The binder covers a patch of beta strands and connecting loops on a cupin type-2 domain-containing protein from Pseudomonadota, where hydrophobic side chains lie among threonines and other polar groups. It is a nanobody, numbered sequentially along its chain rather than by an antibody scheme. All structures and outcomes here are computed, and none has been measured.

Target sequence: MRPEYGVLVCRLLEHLPKPVATGFGTSIVEVVPGGAVDLHSHHEHELWVLISGSGLFEADGQTTPVTGTMLFYIAPHQMHAIRNTDPEISLNFLSMWWD

Starting nanobody: EVQLLESGGGEVQPGGSLRLSCAASGFTVSRAMMSWYRQAPGKQREWVSTILSGEPILYAESVKGRFTISRDNAKNTLYLQMSSLRAEDTAVYYCAAHLIGPGGLVVVIGANFAYWGQGTLVTVKP

Folding the sequences together gives this model.
């Protein structure tokens, strides 16, 4: 269970001046060159929206290139990963998850 | 109705070349994320290459320098030029399209997740 390497996370709700109960979590995720969110699964639904960069998204043994403006939906227990394949540019995406 | 029809597969000797075609209808190839995938016997389908307007062309590491993706917008056709073919390139090759929505968004879920062709077989003899 080692989901991340070369990954920086900013949890957006923690930066609000007051706690807000939302029913979902959200963060900006940066995957540095050579970094990855390794293959894993969890019980939450999750969305990833690409902000910038490129890479490879993997789900259930199928690879999808990450480029341009993309939205990925990840179902509960779906095995998924994302890898930054650029040697110089970070991969940035918005993550949102809920039950 | 979206349709993708691959052609150009066949038998080839190692080191040989083939050009695959994917004729598209029901959408314009220049307004889609177009990809080639392949599936070897007993293996999962793997991504090969992707072309999307306004973005760099992408290749899997295993095919860089040997395969070239391109399209002909007038013929609404996607191509894969394969050269220096090896036995491990033997597979059924599939054309796939992810349609572009508002704001240039490509969505990887649901009914518009991807459209697939039926595949064309490439066999590289030992």
């Amino acid at each position: 269970m080692r989901p991340e390497y070369g990954v920086l996370v900013c949890r957006l709700l923690e930066h609000l001046p007051k706690p807000v109960a939302t029913g979902f979590g959200t963060s900006i995720v940066e995957v540095v060159p050579g970094g990855a969110v390794d293959l894993h699964s969890h019980h939450e639904h999750e969305l990833w929206v690409l902000i910038s960069g490129s890479g490879l998204f993997e789900a259930d043994g199928q690879t999808t290139p990450v480029t341009g403006t993309m939205l990925f939906y990840i179902a509960p227990h779906q095995m998924h990963a994302i890898r930054n394949t650029d040697p110089e540019i970070s991969l940035n995406f918005l993550s949102m998850w809920w039950d | 109705e979206v349709q993708l029809l691959e052609s150009g597969g066949g038998e080839v000797q190692p080191g040989g070349s083939l050009r695959l075609s994917c004729a598209a209808s029901g959408f314009t190839v220049s307004r889609a994320m177009m990809s080639w995938y392949r599936q070897a016997p007993g293996k999962q389908r793997e991504w090969v290459s992707t072309i999307l307007s306004g973005e760099p062309i992408l290749y899997a590491e295993s095919v860089k320098g040997r395969f070239t993706i391109s399209r002909d917008n007038a013929k609404n056709t996607l191509y894969l030029q394969m050269s220096s073919l090896r036995a491990e390139d033997t597979a059924v090759y599939y054309c796939a399209a992810h349609l572009i929505g508002p704001g240039g968004l490509v969505v990887v879920i649901g009914a518009n997740f991807a459209y697939w062709g039926q595949g064309t077989l490439v066999t590289v003899k030992p």

## Step 1: V107I

Binder Val107, in CDR3, only grazes target Leu71, so what does V107I do?

Predicted binding is essentially unchanged. Isoleucine is just as marginal against Leu71, and the start remains the best design so far.

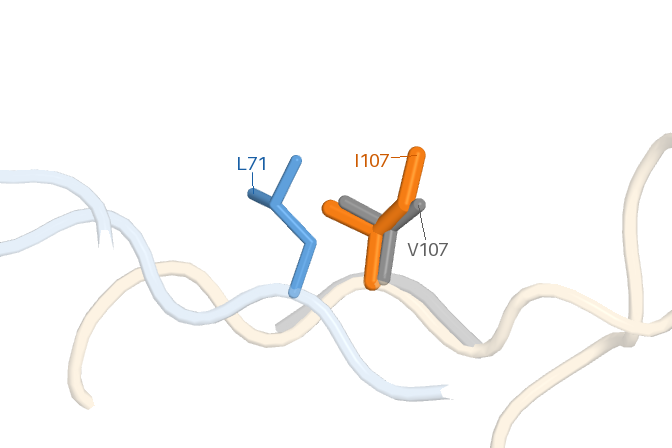
V107I beside target Leu71, with the old side chain gray, the new one orange and target residues blue. The close-ups each come from a single predicted structure, whose polar contacts are dashed; the discussion ignores those that don't recur across predictions.

## Step 2: E55D

In CDR2, binder Glu55 rests on target Gly68. What follows from shortening it with E55D?

The variant comes out level in the prediction and is not kept. Aspartate only brushes target Thr67 and Gly68, suggesting that the glutamate's contact contributes little.

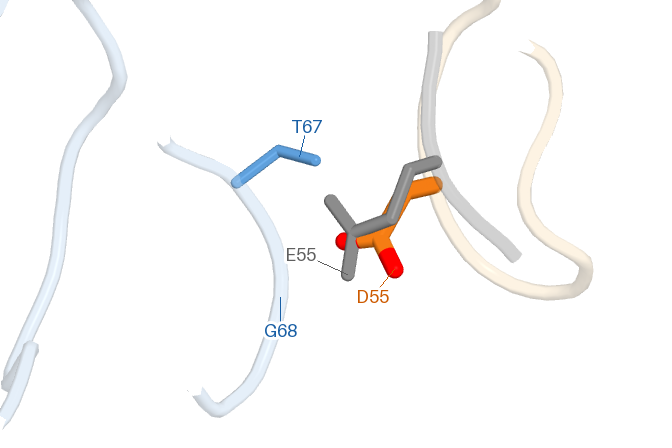
E55D with target Thr67 and Gly68.

## Step 3: V106A

Binder Val106 in CDR3 lies against target Met70 and forms backbone hydrogen bonds with target Thr69 and Leu71. How does V106A fare?

It makes no appreciable difference to predicted binding, and valine stays. Alanine loses the Met70 contact but keeps the hydrogen bonds, which involve no side chain.

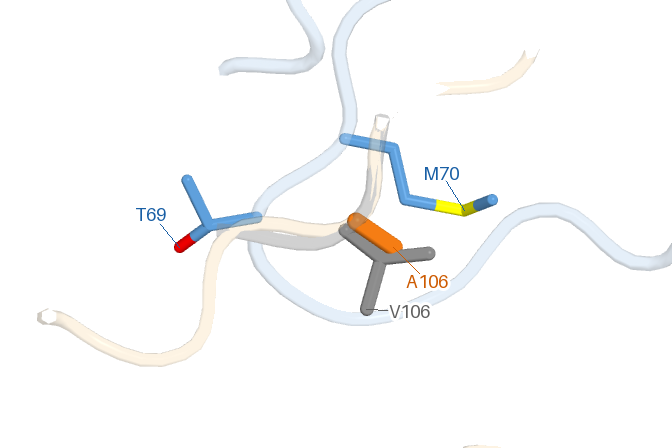
V106A with target Thr69 and Met70.

## Step 4: V107Y

What if V107Y puts an aromatic ring where binder Val107 skims target Leu71?

The prediction hardly moves. Tyrosine does settle against Leu71, but the added contact brings no evident benefit and is not carried forward.

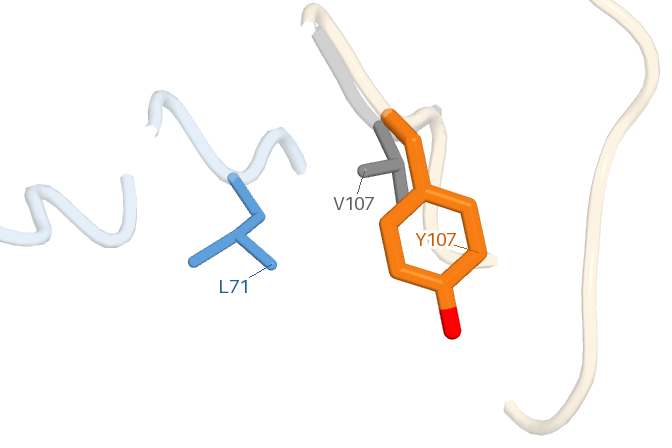
V107Y next to target Leu71.

## Step 5: V106K

Binder Val106 pairs with the backbone of target Thr69 and Leu71 and touches Met70. What does a positive charge, V106K, do here?

Predicted binding holds steady, and valine is retained. Lysine loses the backbone bonds and only grazes target Thr69 and Met70. Binder Leu105 also leaves those residues, and binder Trp47 leaves target Thr63. The contacts do not explain why these losses cost so little.

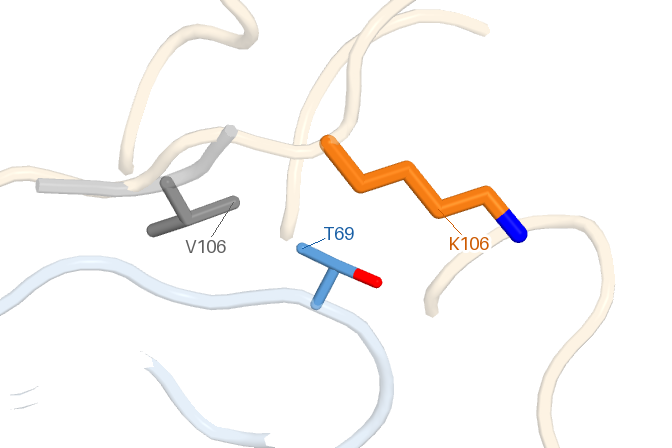
V106K near target Thr69, with the old binder laid onto the new pose.

## Step 6: A111G

Binder Ala111 in CDR3 has no lasting contact with the target. Does removing its methyl group with A111G matter?

Yes, predicted binding is stronger, and A111G joins the best design so far. The Gly111 backbone forms a hydrogen bond to target Gln62. Glycine allows backbone angles that alanine disfavors, which may let the loop settle closer.

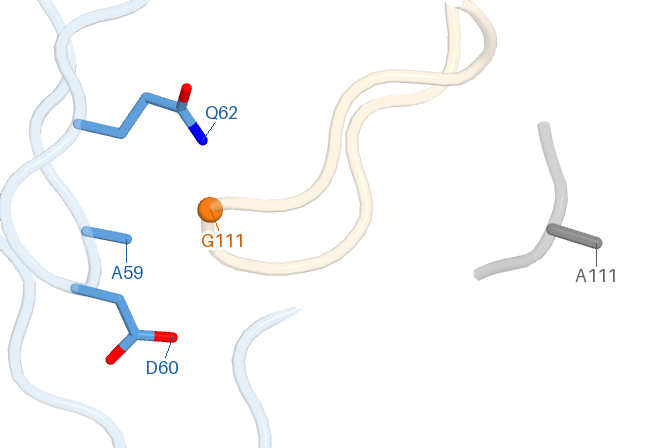
A111G with target Ala59, Asp60 and Gln62, the old binder laid onto the new pose.

## Step 7: L52R

Binder Leu52 in CDR2 just reaches target Thr67 and Gly68. What happens with L52R?

The variant is predicted to bind more tightly, and the substitution is kept. Arg52 lies against Gly68 and hydrogen-bonds to the backbone of target Thr67 and Thr69, while binder Leu58 gains contact with target Ser54. Arginine's long reach and hydrogen-bond donors probably suit the carbonyl oxygens of this target loop.

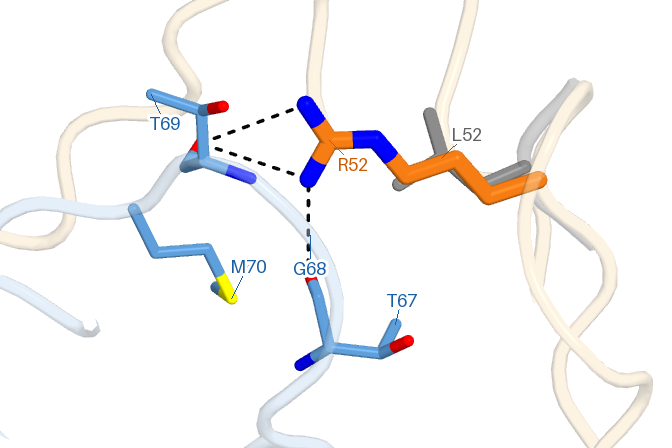
L52R with target Thr67, Gly68, Thr69 and Met70.

## Step 8: M33L

In CDR1, binder Met33 sits against target Met70. How does M33L compare?

The two are on a par in the prediction, so methionine stays. Leucine also contacts Met70, suggesting that either hydrophobic side chain serves.

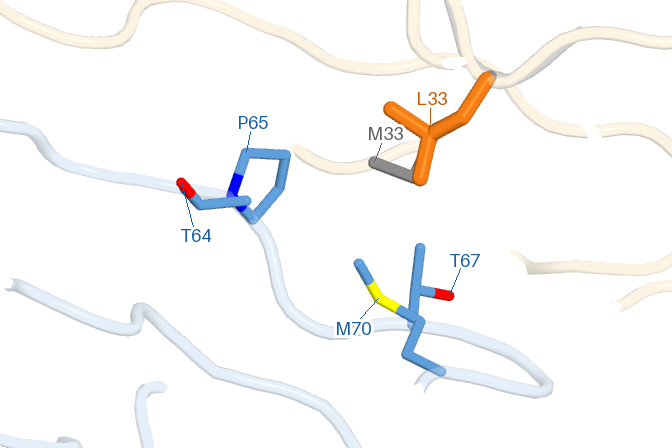
M33L among target Thr64, Pro65, Thr67 and Met70.

## Step 9: G103Y

Binder Gly103 in CDR3 makes only glancing contact with target Thr69. What comes of G103Y?

It comes out ahead in the prediction, and the best design so far becomes L52R+G103Y+A111G. Tyr103 still scarcely meets Thr69, so its direct contacts do not explain the gain. Binder Val107 now rests on target Leu71, which may reflect a change in the loop's shape or flexibility.

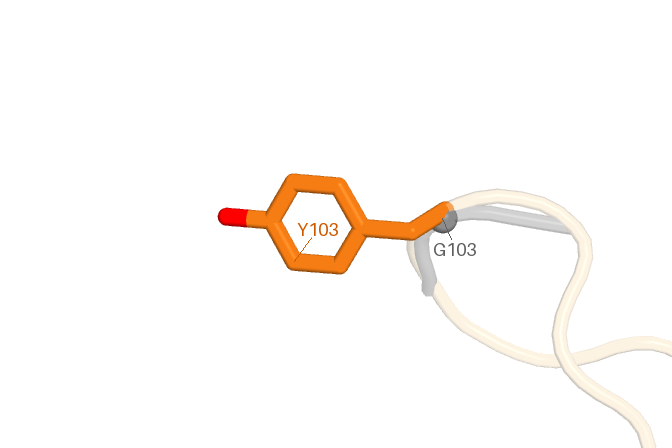
G103Y, with no target residue close enough to be drawn.

## Step 10: L58E

Binder Leu58 in CDR2 lies across target Ser54 and Thr67. What is the effect of L58E?

The substitution is predicted to impair binding and is dropped. Glutamate keeps only a faint touch on Ser54. Elsewhere, binder Phe113 loses target Thr64, while binder Trp116 gains target Gln62. A carboxylate, which prefers water, probably covers this patch less well than leucine.

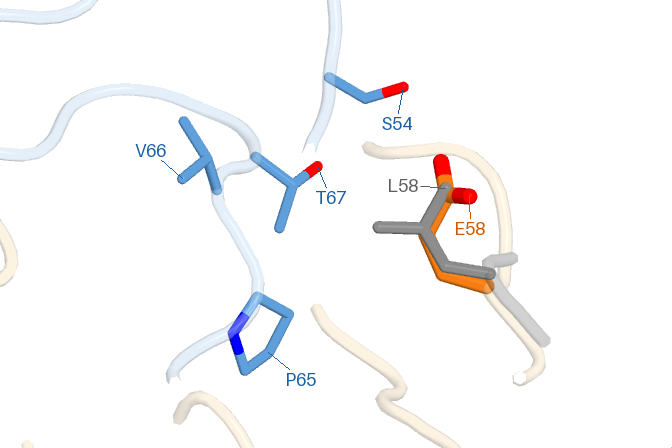
L58E with target Ser54, Pro65, Val66 and Thr67.

## Step 11: G104R

Binder Gly104 in CDR3 lightly brushes target Thr69. Does G104R change anything?

Predicted binding is much as before, and glycine remains. Arginine is equally peripheral to Thr69 and appears to find no partner for its charge.

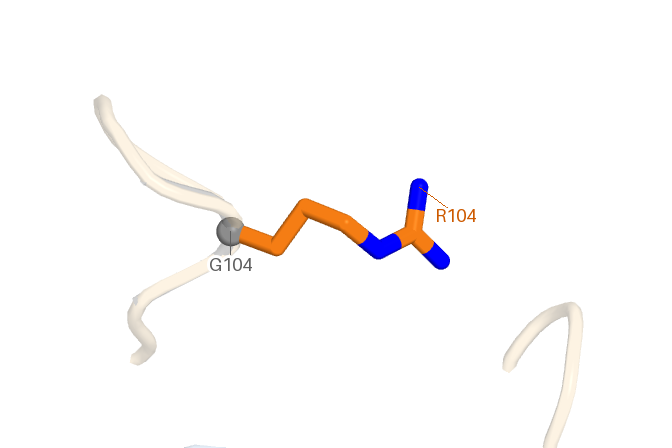
G104R, with no target residue near enough to be shown.

## Step 12: E55Q

What if binder Glu55, resting on target Gly68, loses its charge through E55Q?

The prediction is effectively a tie, so glutamate stays. Gln55 keeps the Gly68 contact and adds a hydrogen bond to target Thr67, while binder Phe113 loses target Thr64. The new bond may do little more than replace one to water.

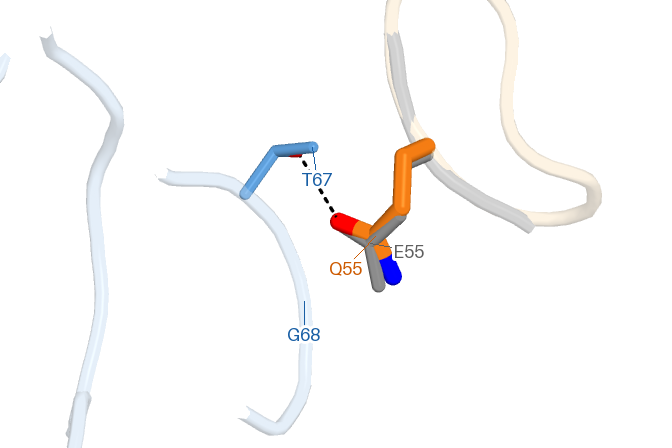
E55Q beside target Thr67 and Gly68.

## Step 13: R52I

Binder Arg52 hydrogen-bonds to the backbone of target Thr67 and Thr69 and covers Gly68. How does R52I fare?

Predicted binding is weaker, and arginine is retained. Isoleucine only grazes Thr67, and binder Leu105 loses target Leu71, although binder Met33 gains target Pro65. The likely cause is that this short, nonpolar side chain cannot supply arginine's hydrogen bonds.

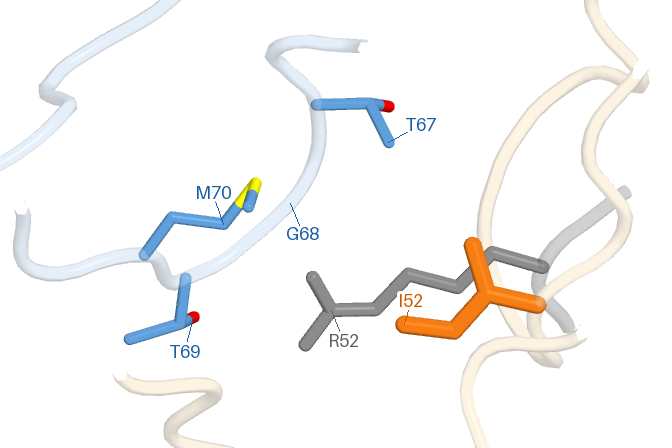
R52I with target Thr67, Gly68, Thr69 and Met70.

## Step 14: Y103F

Binder Tyr103 is at the fringe of target Thr69. What does removing its hydroxyl with Y103F do?

It leaves predicted binding about where it was. Phenylalanine has the same faint contact, so the hydroxyl appears dispensable, though tyrosine stays in the design.

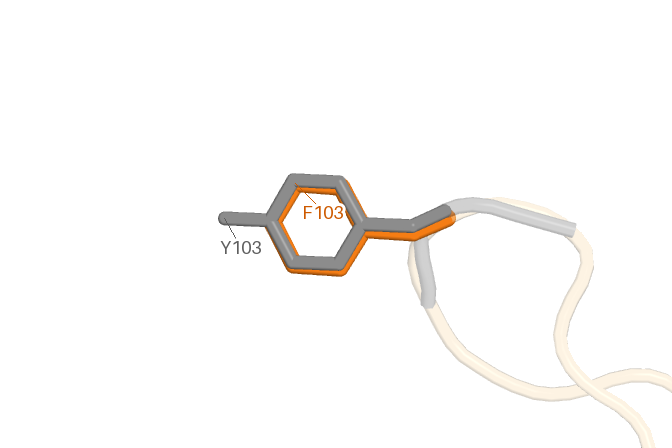
Y103F, with no target residue within drawing range.

## Step 15: G110Y

In CDR3, binder Gly110 shares a backbone hydrogen bond with target Tyr73. Where does G110Y lead?

It comes out neither ahead nor behind in the prediction and is set aside. Tyr110 trades that bond for contact with target Ala75. Binder Ile109 gains target Tyr73 and binder Phe113 loses target Thr64, so gains and losses may cancel.

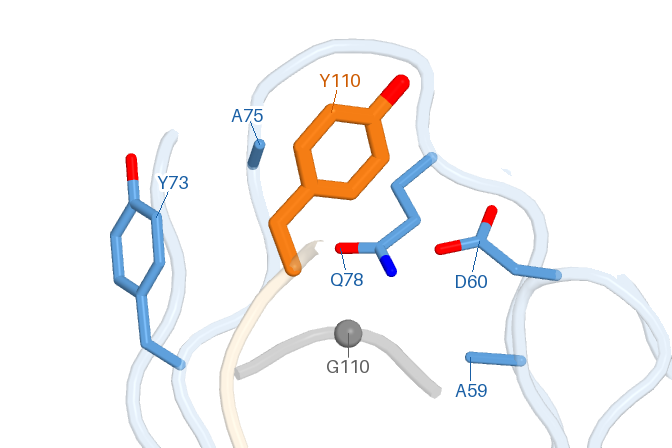
G110Y with target Ala59, Asp60, Tyr73, Ala75 and Gln78.

## Step 16: R52N

What happens when R52N puts a small polar amide in place of binder Arg52, which bonds to the backbone of target Thr67 and Thr69?

The variant is predicted to bind more weakly and is not kept. Asn52 merely brushes Thr67. Asparagine can donate hydrogen bonds, but it is probably too short to make these.

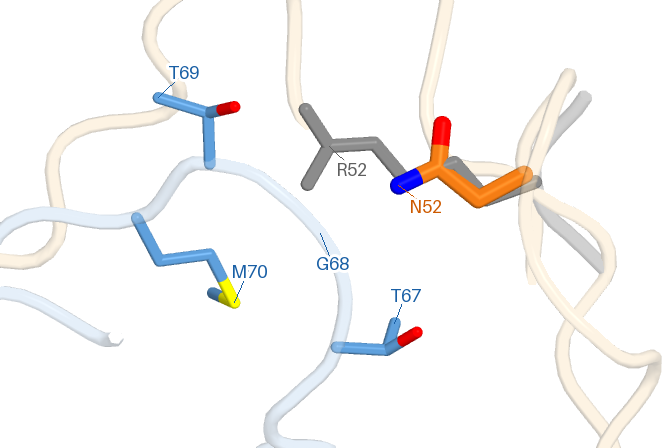
R52N beside target Thr67, Gly68, Thr69 and Met70.

## Step 17: R52Q

How does a longer amide, R52Q, compare with binder Arg52 on the target loop from Thr67 to Thr69?

It comes out behind in the prediction, so arginine stays. Glutamine only skims Thr67, while binder Met33 gains target Pro65 and binder Leu105 loses target Leu71. Leucine, isoleucine, asparagine and glutamine all miss the backbone bonds, suggesting that this position needs both length and a donor tip.

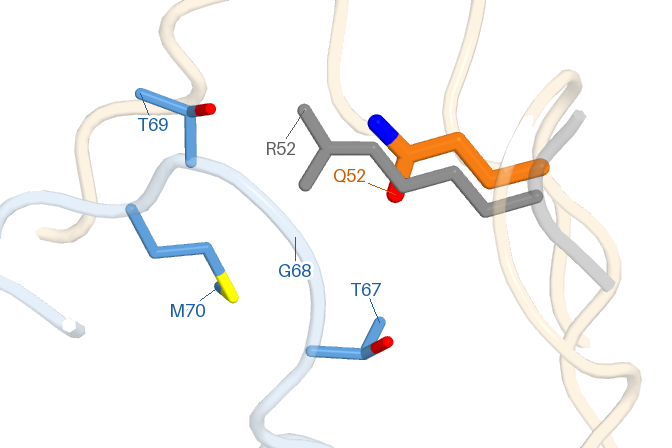
R52Q near target Thr67, Gly68, Thr69 and Met70.

## Step 18: G110N

Binder Gly110 pairs with the backbone of target Tyr73. What does G110N bring?

No clear change in predicted binding follows, and glycine is kept. Asn110 preserves the pairing, hydrogen-bonds to the backbone of target Ala75 and touches target Gln78, while binder Ile109 meets Tyr73. The contacts leave the lack of benefit unexplained.

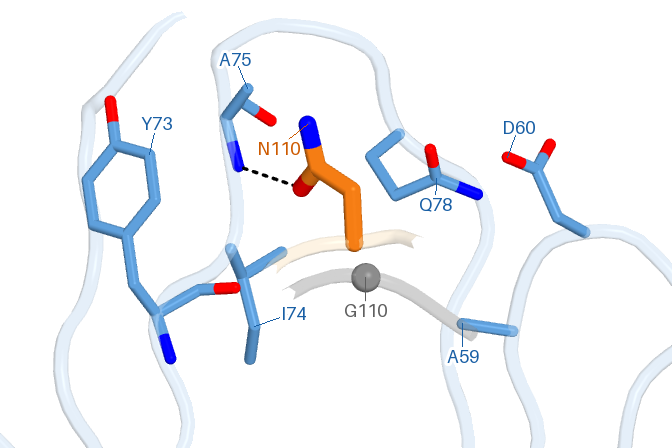
G110N with target Ala59, Asp60, Tyr73, Ile74, Ala75 and Gln78.

## Step 19: S35W

Binder Ser35 in CDR1 lies just within reach of target Pro65. What is the result of S35W?

Predicted binding is far weaker, and serine stays. Tryptophan does contact target Thr64 and Pro65, but binder Trp47 and Thr50 already sit against that proline. Its bulk may crowd a closely fitted region, although the contacts alone do not show this.

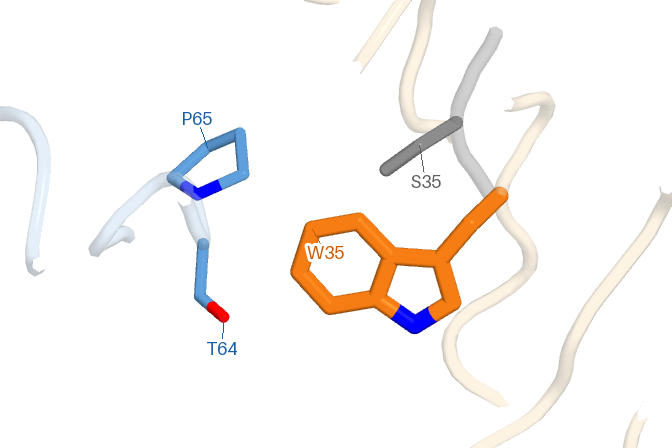
S35W with target Thr64 and Pro65.

## Which design is best overall?

L52R+G103Y+A111G is predicted to bind far more tightly than the start, and its interface is modelled with moderate confidence.

Final nanobody: EVQLLESGGGEVQPGGSLRLSCAASGFTVSRAMMSWYRQAPGKQREWVSTIRSGEPILYAESVKGRFTISRDNAKNTLYLQMSSLRAEDTAVYYCAAHLIGPYGLVVVIGGNFAYWGQGTLVTVKP

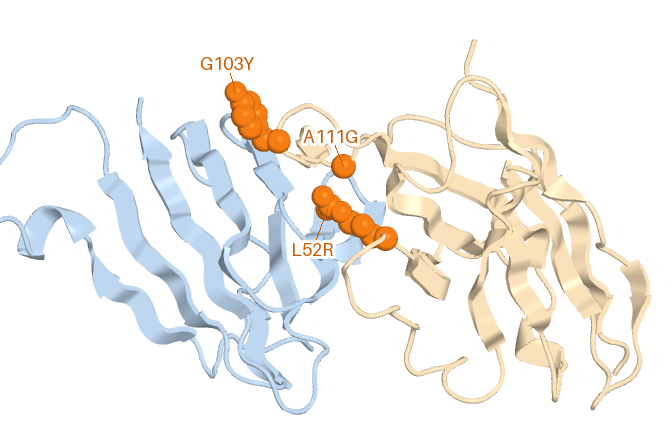
The final complex, with the target pale blue, the binder pale orange and the side chains that differ from the start as orange spheres.

## What does this target want from a binder?

The predictions favor a CDR3 that runs alongside a target strand. Binder Val106, Val108 and Gly110 pair with the target backbone at Thr69, Leu71 and Tyr73, while hydrophobic binder residues Leu105 to Val108 cover target Met70, Leu71 and Phe72. Binder Tyr37, Trp47, Thr50 and Phe113 meet the target stretch from Gln62 to Pro65, though no substitution tests them.

The clearest preferences on the binder are arginine at 52 to reach the target loop's backbone, leucine over glutamate at 58, and glycine over alanine at 111, whose backbone bonds to target Asp60 in the final model. An aromatic residue is favored over glycine at 103, apparently indirectly. Binder positions 33, 55, 104, 106, 107 and 110 tolerate the substitutions tried without gaining from them, even where contacts are added.

The predictions argue against shorter side chains at 52, glutamate's negative charge at 58 and, most strongly, tryptophan's bulk in place of the small serine at 35.